Q: The target is an LPS-assembly lipoprotein from Rhodobacterales: MSSFNRRLFLTSAIAGFALAGCGFTPVHGPGGSAEGLRGAVTIAAPNDENGYAFVKRMEERLGRNLTAPYSLAYTITTRTEGVGVTPRQEITRTQVLGAVEFTVTSVATGEVIEKGTVSNFTSYSTEGSTVSTAAVERDANRRLMVLLADQITTRFLATFSGWSE

The starting design is a 65-residue minibinder: MNEFEYGEYTVKYFEDDDGKYYFDIYDKETNDELASIIMPYEGETFEEVFQRMFDFYLNFVKPLQ

Co-folded model of the target and the binder:
Amino acid sequence: MSSFNRRLFLTSAIAGFALAGCGFTPVHGPGGSAEGLRGAVTIAAPNDENGYAFVKRMEERLGRNLTAPYSLAYTITTRTEGVGVTPRQEITRTQVLGAVEFTVTSVATGEVIEKGTVSNFTSYSTEGSTVSTAAVERDANRRLMVLLADQITTRFLATFSGWSE
Amino acid sequence: MNEFEYGEYTVKYFEDDDGKYYFDIYDKETNDELASIIMPYEGETFEEVFQRMFDFYLNFVKPLQ
């Protein structure tokens, strides 16, 4: 009697655990936290090369919709620093640091929905060549814009379900 | 969870296997998230990385806000 009830209880526990496991949903799947995020945000137009790279990546992740219910404003700032010094005090690497302050606003209400600042870096080698070309620095800045965009969009994947509360 | 108070802030952090620290900075009183900052480190102690990160926050990131 008790051993059969124990099997029944174990079956019920497994069924309950399976139901709890079914509560886990992919971010992009039906019922996920980011359902509907694609096309939900109009991204402010860029006005420089970094802005174009940032917006391009944002739109790859979020889609392009000029009449979305939410709008994203942003400010991008970068700073370049030399790092890694030889015994002769020569710079061997350069870091590009960047920050994006962003604001998500409801178009219908004008209410600020989400606001924050993210930062990241890229680097490139200056060792072995004294020629640091604009192309190398431009590439480092482009890569940085992708990292910053991905940092923001990944955050939005987690927070989007709360925007319409 | 790695967390401490520093001045008017609460700082949460995580170190990955790739030589980076992830910092999240909060207002101690309101618990508002103020910034998310990723810092590389090479041969630095945590205190050295934190001070470099916090200098970056105060002088570069915070003024944008």

How does it sit on the target?

A: All structures and binding effects here are computed, not measured. The binder's fourth strand lies along a target strand, with binder S36 making backbone hydrogen bonds to target T117 and S119. Binder E33 forms a salt bridge with target R155, while binder I38 and P40 rest on target Q151 and F121, respectively. From the binder's helix, F56 meets target L97 and S119, F60 covers target T77 through R79, and L64 touches T77. Binder Q65 hydrogen-bonds to target T117.

Q: Is the binder's L34S variant predicted to bind more strongly?

A: No, it's predicted to bind about as well, so the parent sequence stays. L34, on the fourth strand, only grazes target T117, which may leave little to lose. The serine variant has no reliable pose to confirm that.

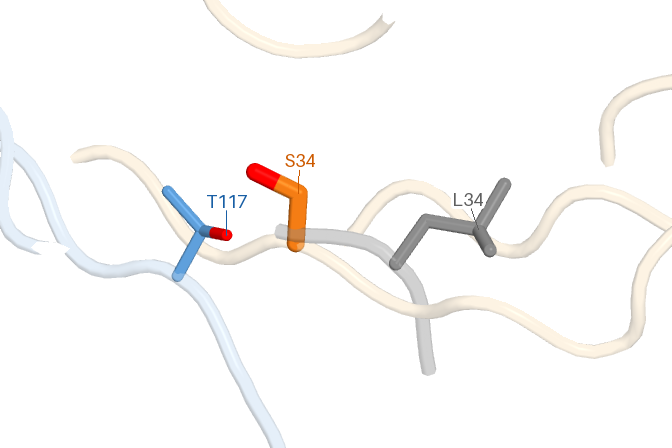
L34S is overlaid on the earlier pose near target T117, with the old side chain gray, the new one orange and the target blue. Each close-up shows one of several predicted models, with close polar atoms joined by dashes; the discussion ignores those that don't recur across predictions.

Q: How does the S36Y variant bind compared with the parent sequence?

A: It's modelled to bind more weakly. S36 pairs its backbone with target T117 and S119, and a bulky ring may crowd that pairing, though the variant's placement is uncertain.

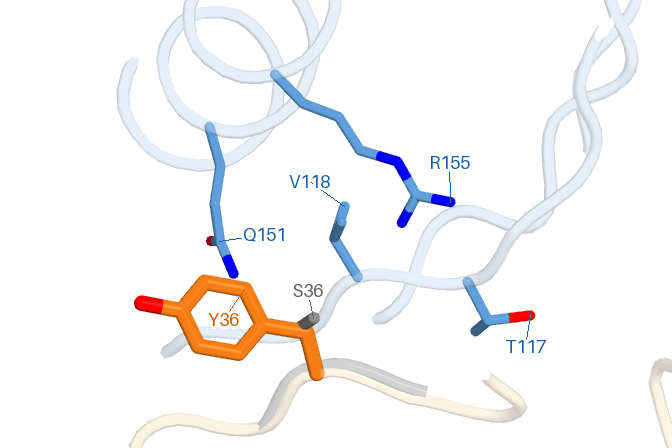
S36Y is overlaid on the earlier pose beside target T117, V118, Q151 and R155.

Q: Would swapping in Q65Y improve our hit?

A: No, it's a predicted setback. The binder's terminal glutamine hydrogen-bonds to target T117. Tyrosine may be unable to replace that amide's bond, but its own contacts are unresolved.

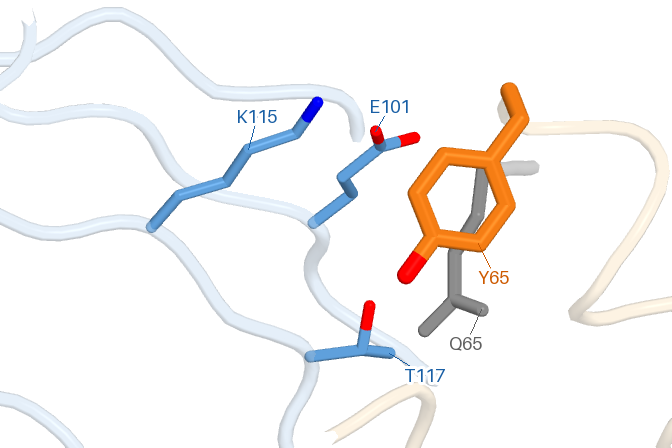
Q65Y is shown with target E101, K115 and T117.

Q: Does E15R weaken or strengthen binding?

A: It strengthens predicted binding and joins the parent sequence. Neither residue at this second-strand position keeps a steady target contact, so the effect seems indirect. The pose shifts, bringing binder I37 against target S119 and giving binder I38 a backbone hydrogen bond to it, which extends the strand pairing.

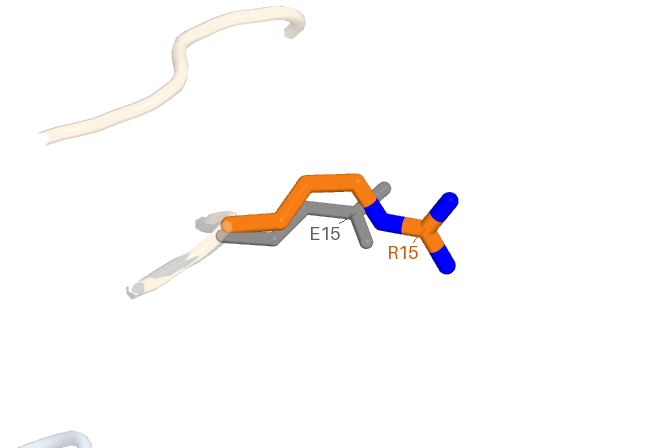
E15R is shown with the old binder overlaid on the new pose and no target residue near enough to draw.

Q: How does K20I change binding?

A: It erodes predicted binding. K20, on the binder's third strand, lies against target F121. Lysine's long, flexible chain may reach that ring better than branched isoleucine, though no dependable pose emerges for the variant.

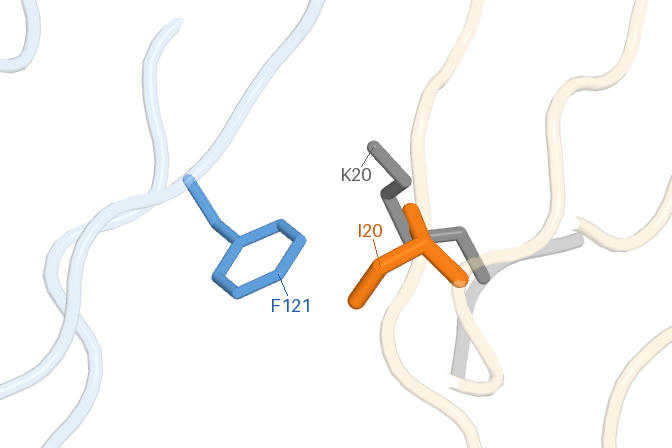
K20I is shown with target F121.

Q: Does I38S compromise binding relative to the parent sequence?

A: Yes, the computed loss is large. Besides its backbone bond to target S119, I38 presses against target N120 and Q151. The serine variant can't be placed with confidence, but losing nonpolar surface on the pairing strand is a plausible cause.

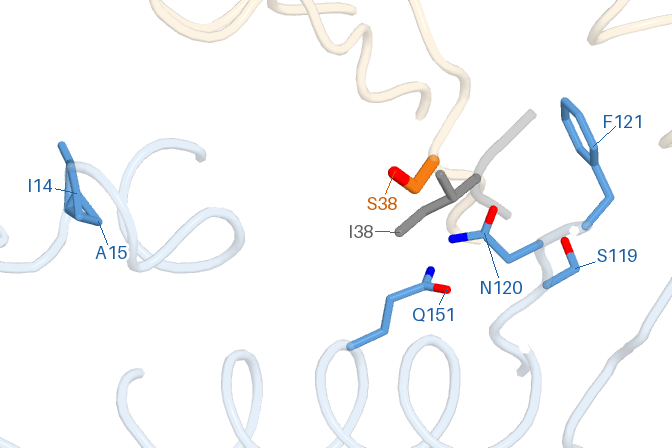
I38S is shown with target residues including S119, N120, F121 and Q151.

Q: Is the I38A variant a stronger binder?

A: Yes, it's predicted to be far stronger, and the mutation is kept. Alanine retains the bond to target S119 and the contact with N120 but leaves Q151. As the pose shifts, binder K20 and Y22 gain hydrogen bonds to target N120, and binder E33 gains a backbone hydrogen bond to target R155. The binder's helix loses contact with target L97, T78 and A99. Given serine's result, being both small and nonpolar seems to let the strand settle.

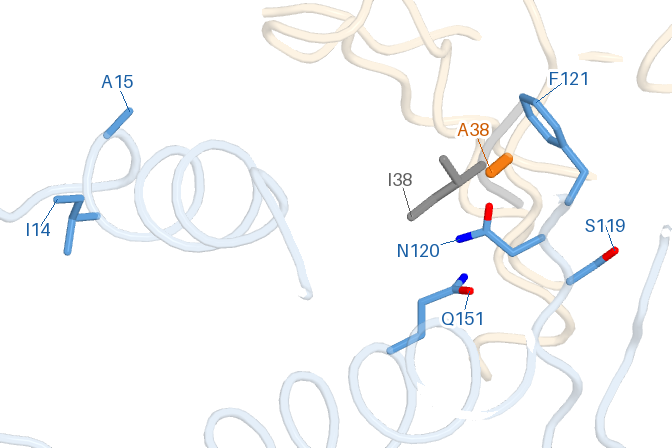
I38A is shown with target residues including S119, N120, F121 and Q151.

Q: How does I37L compare with this parent sequence?

A: It's expected to bind more weakly. Both isomers touch target S119 from the fourth strand, so the contacts don't explain it. Isoleucine's greater preference for strands may matter.

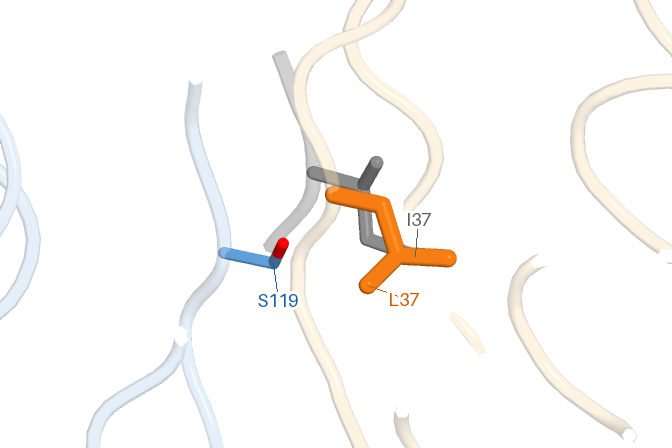
I37L is shown with target S119.

Q: Would switching to K20Y improve the hit?

A: No, it's a large predicted setback. Binder K20 now hydrogen-bonds to target N120 as well as lying on F121. A rigid ring probably can't do both jobs, though the variant's pose is too uncertain to tell.

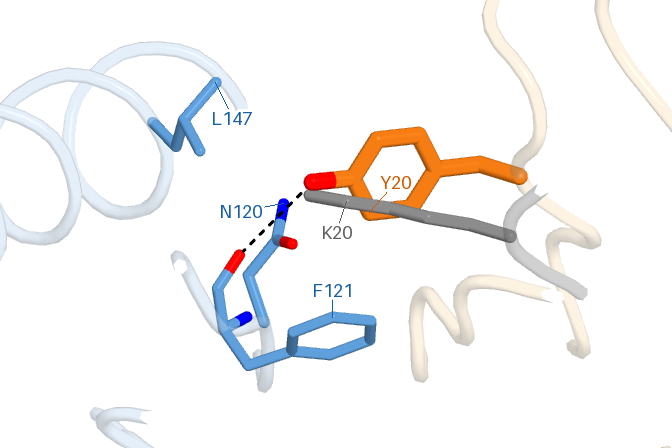
K20Y is shown with target N120, F121 and L147.

Q: Does D24M strengthen binding or weaken it?

A: It sharply weakens modelled binding, although neither residue at this third-strand position steadily touches the target. The pose moves: binder F56 regains target L97, but binder Y22 loses its bond to target N120, and binder E33 loses its backbone bond and packing with target R155. The aspartate may help position the binder's sheet indirectly.

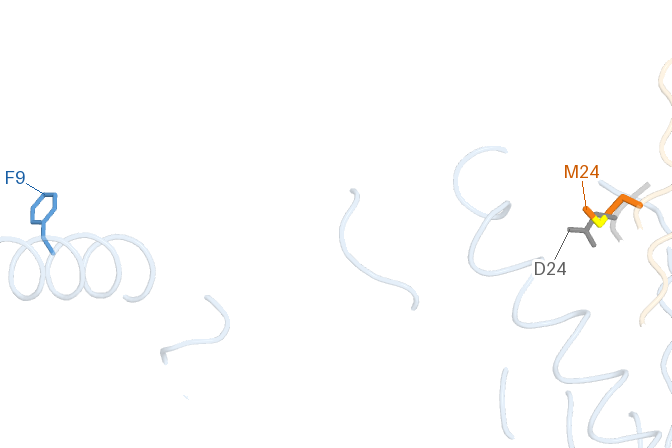
D24M is shown with target F9.

Q: Briefly, what does A38H do to binding?

A: It greatly erodes predicted binding. Histidine keeps the backbone bond to target S119 and adds hydrogen bonds to N120 and Q151. But the binder shifts: K20 and Y22 lose their bonds to target N120, and E33 its backbone bond to target R155, while the helix regains target L97 and T78. The larger side chain appears to undo the fit that alanine allows.

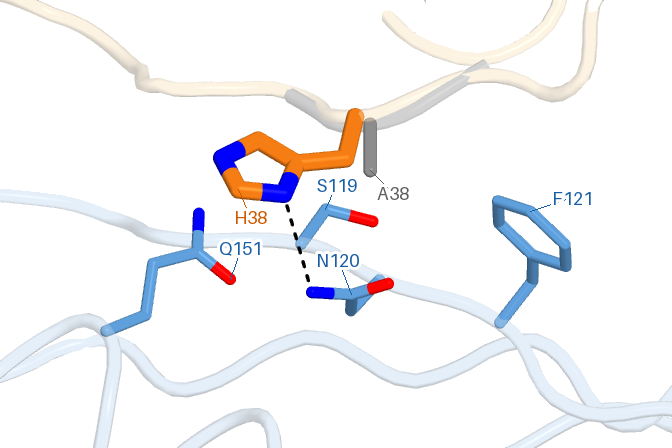
A38H is shown with target S119, N120, F121 and Q151.

Q: Does E33Y compromise binding?

A: No, it's a predicted improvement, and it enters the parent sequence. This binder loop residue gives up its salt bridge and backbone bond with target R155, and instead lies against target F102, G116 and R155. The pose adjusts, parting binder I37 from target S119 and breaking binder Y22's bond to target N120. Aromatic rings pack well against phenylalanine and arginine, which may outweigh those losses.

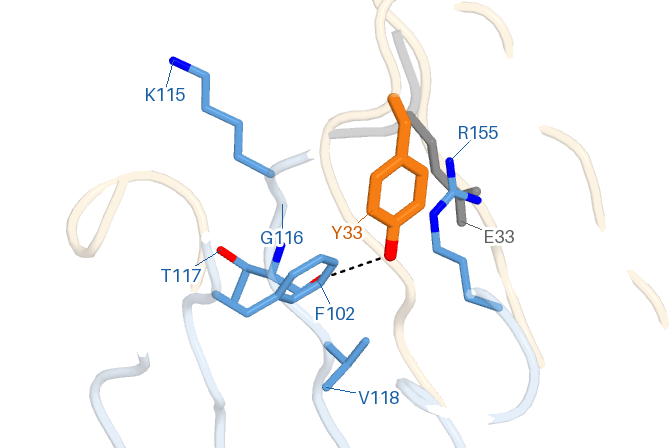
E33Y is shown with target residues including F102, G116 and R155.

Q: Is the A35Y variant a stronger binder?

A: No, it's predicted to be far weaker. Binder A35 tucks against target T117 within the paired strand. There may be no room for tyrosine, although this round yields no trustworthy pose.

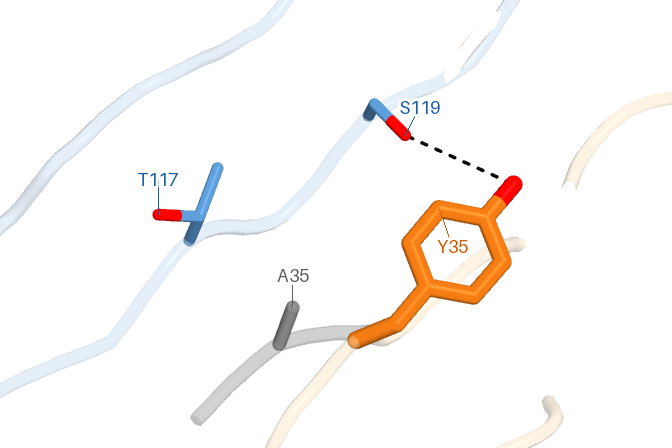
A35Y is shown with target T117 and S119.

Q: How does Y33N bind compared with the parent sequence?

A: More weakly, in the prediction. Asparagine touches target R155 and restores the backbone bond to it, but loses target F102 and G116. That suggests the ring's broader contact is worth more than the bond.

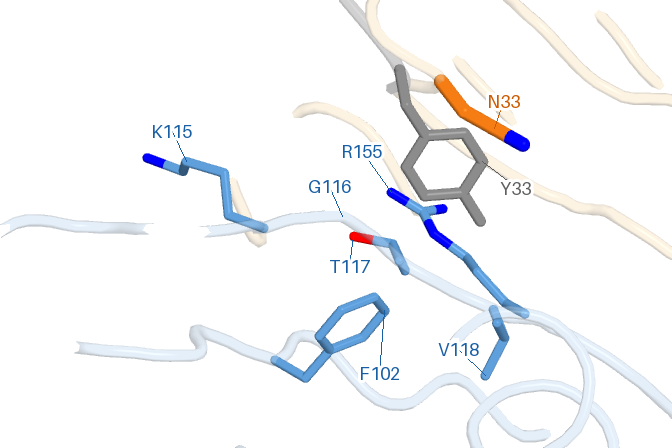
Y33N is shown with target residues including F102, G116 and R155.

Q: Would trading the parent sequence for A38E improve our hit?

A: No, it's a computed setback. Glutamate hydrogen-bonds to target N120 and reaches Q151, but the backbone bond to target S119 is gone. In the altered pose, binder M39 replaces K20 against target F121, and binder F56 meets target L97 and S119. These gains apparently don't repay the shorter strand pairing.

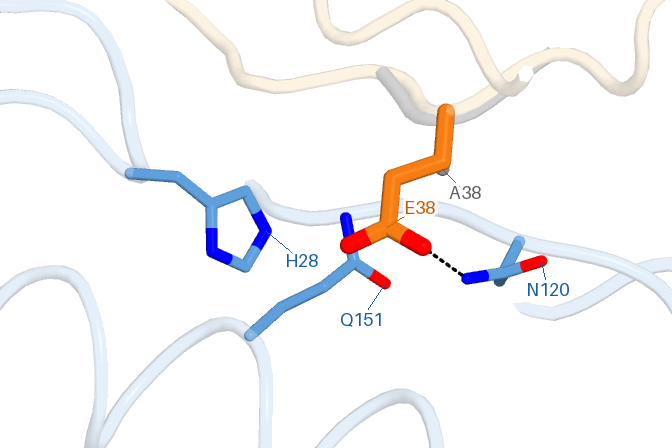
A38E is shown near target H28, N120 and Q151, with the old binder overlaid on the new pose.

Q: Does A38V weaken or strengthen binding?

A: Neither; predicted binding is about steady, and alanine stays. Despite a shift in pose, valine keeps the backbone bond to target S119 and the contact with N120, consistent with a preference for compact nonpolar residues.

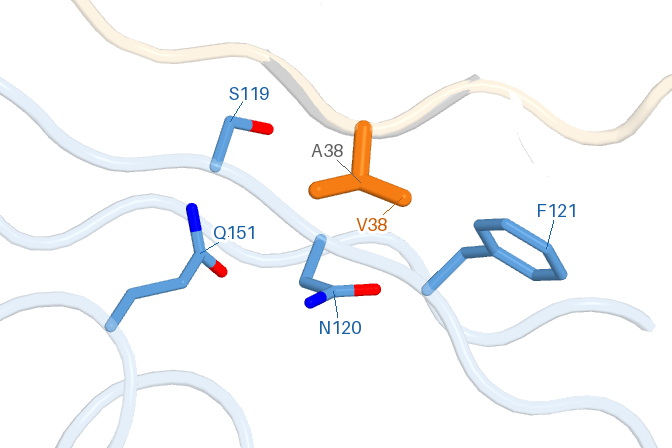
A38V is shown near target S119, N120, F121 and Q151, with the old binder overlaid on the new pose.

Q: Which design comes out best overall?

A: E15R/E33Y/I38A, which has a confidently modelled interface and is predicted to bind far better than the start. Its sequence is: MNEFEYGEYTVKYFRDDDGKYYFDIYDKETNDYLASIAMPYEGETFEEVFQRMFDFYLNFVKPLQ

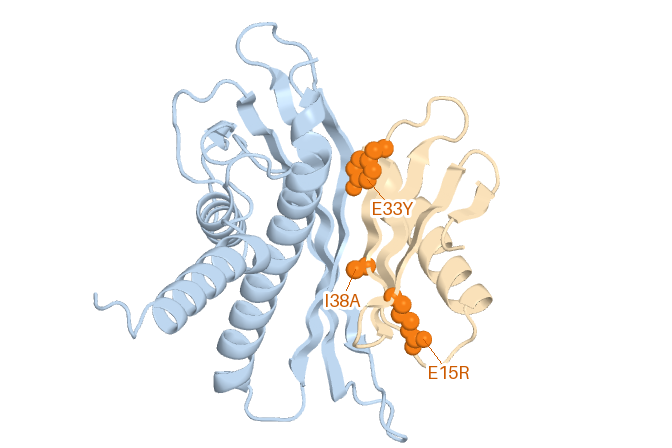
The final complex has the target in pale blue and the binder in pale orange, with side chains that differ from the start as orange spheres.

Q: What does this target want from a binder?

A: The predictions favor strand pairing, with the backbones of binder L34, S36 and A38 bonded along target T117 and S119. Binder position 38 does best with alanine or valine, while larger isoleucine and polar serine, histidine and glutamate all fare worse. Positions 35 and 36 prefer their small residues to tyrosine, and 37 prefers isoleucine to leucine.

Around that strand, they favor tyrosine at binder 33, against target F102, G116 and R155, lysine at binder 20 for target N120 and F121, and glutamine at binder 65 for target T117. Binder P40, F60, V61 and L64 add nonpolar contacts, though no round tests them. Binder R15 and D24 are preferred even without steady target contact.

The main things to avoid are bulk along the paired strand and new side-chain hydrogen bonds that come at the expense of backbone pairing or binder K20's contacts.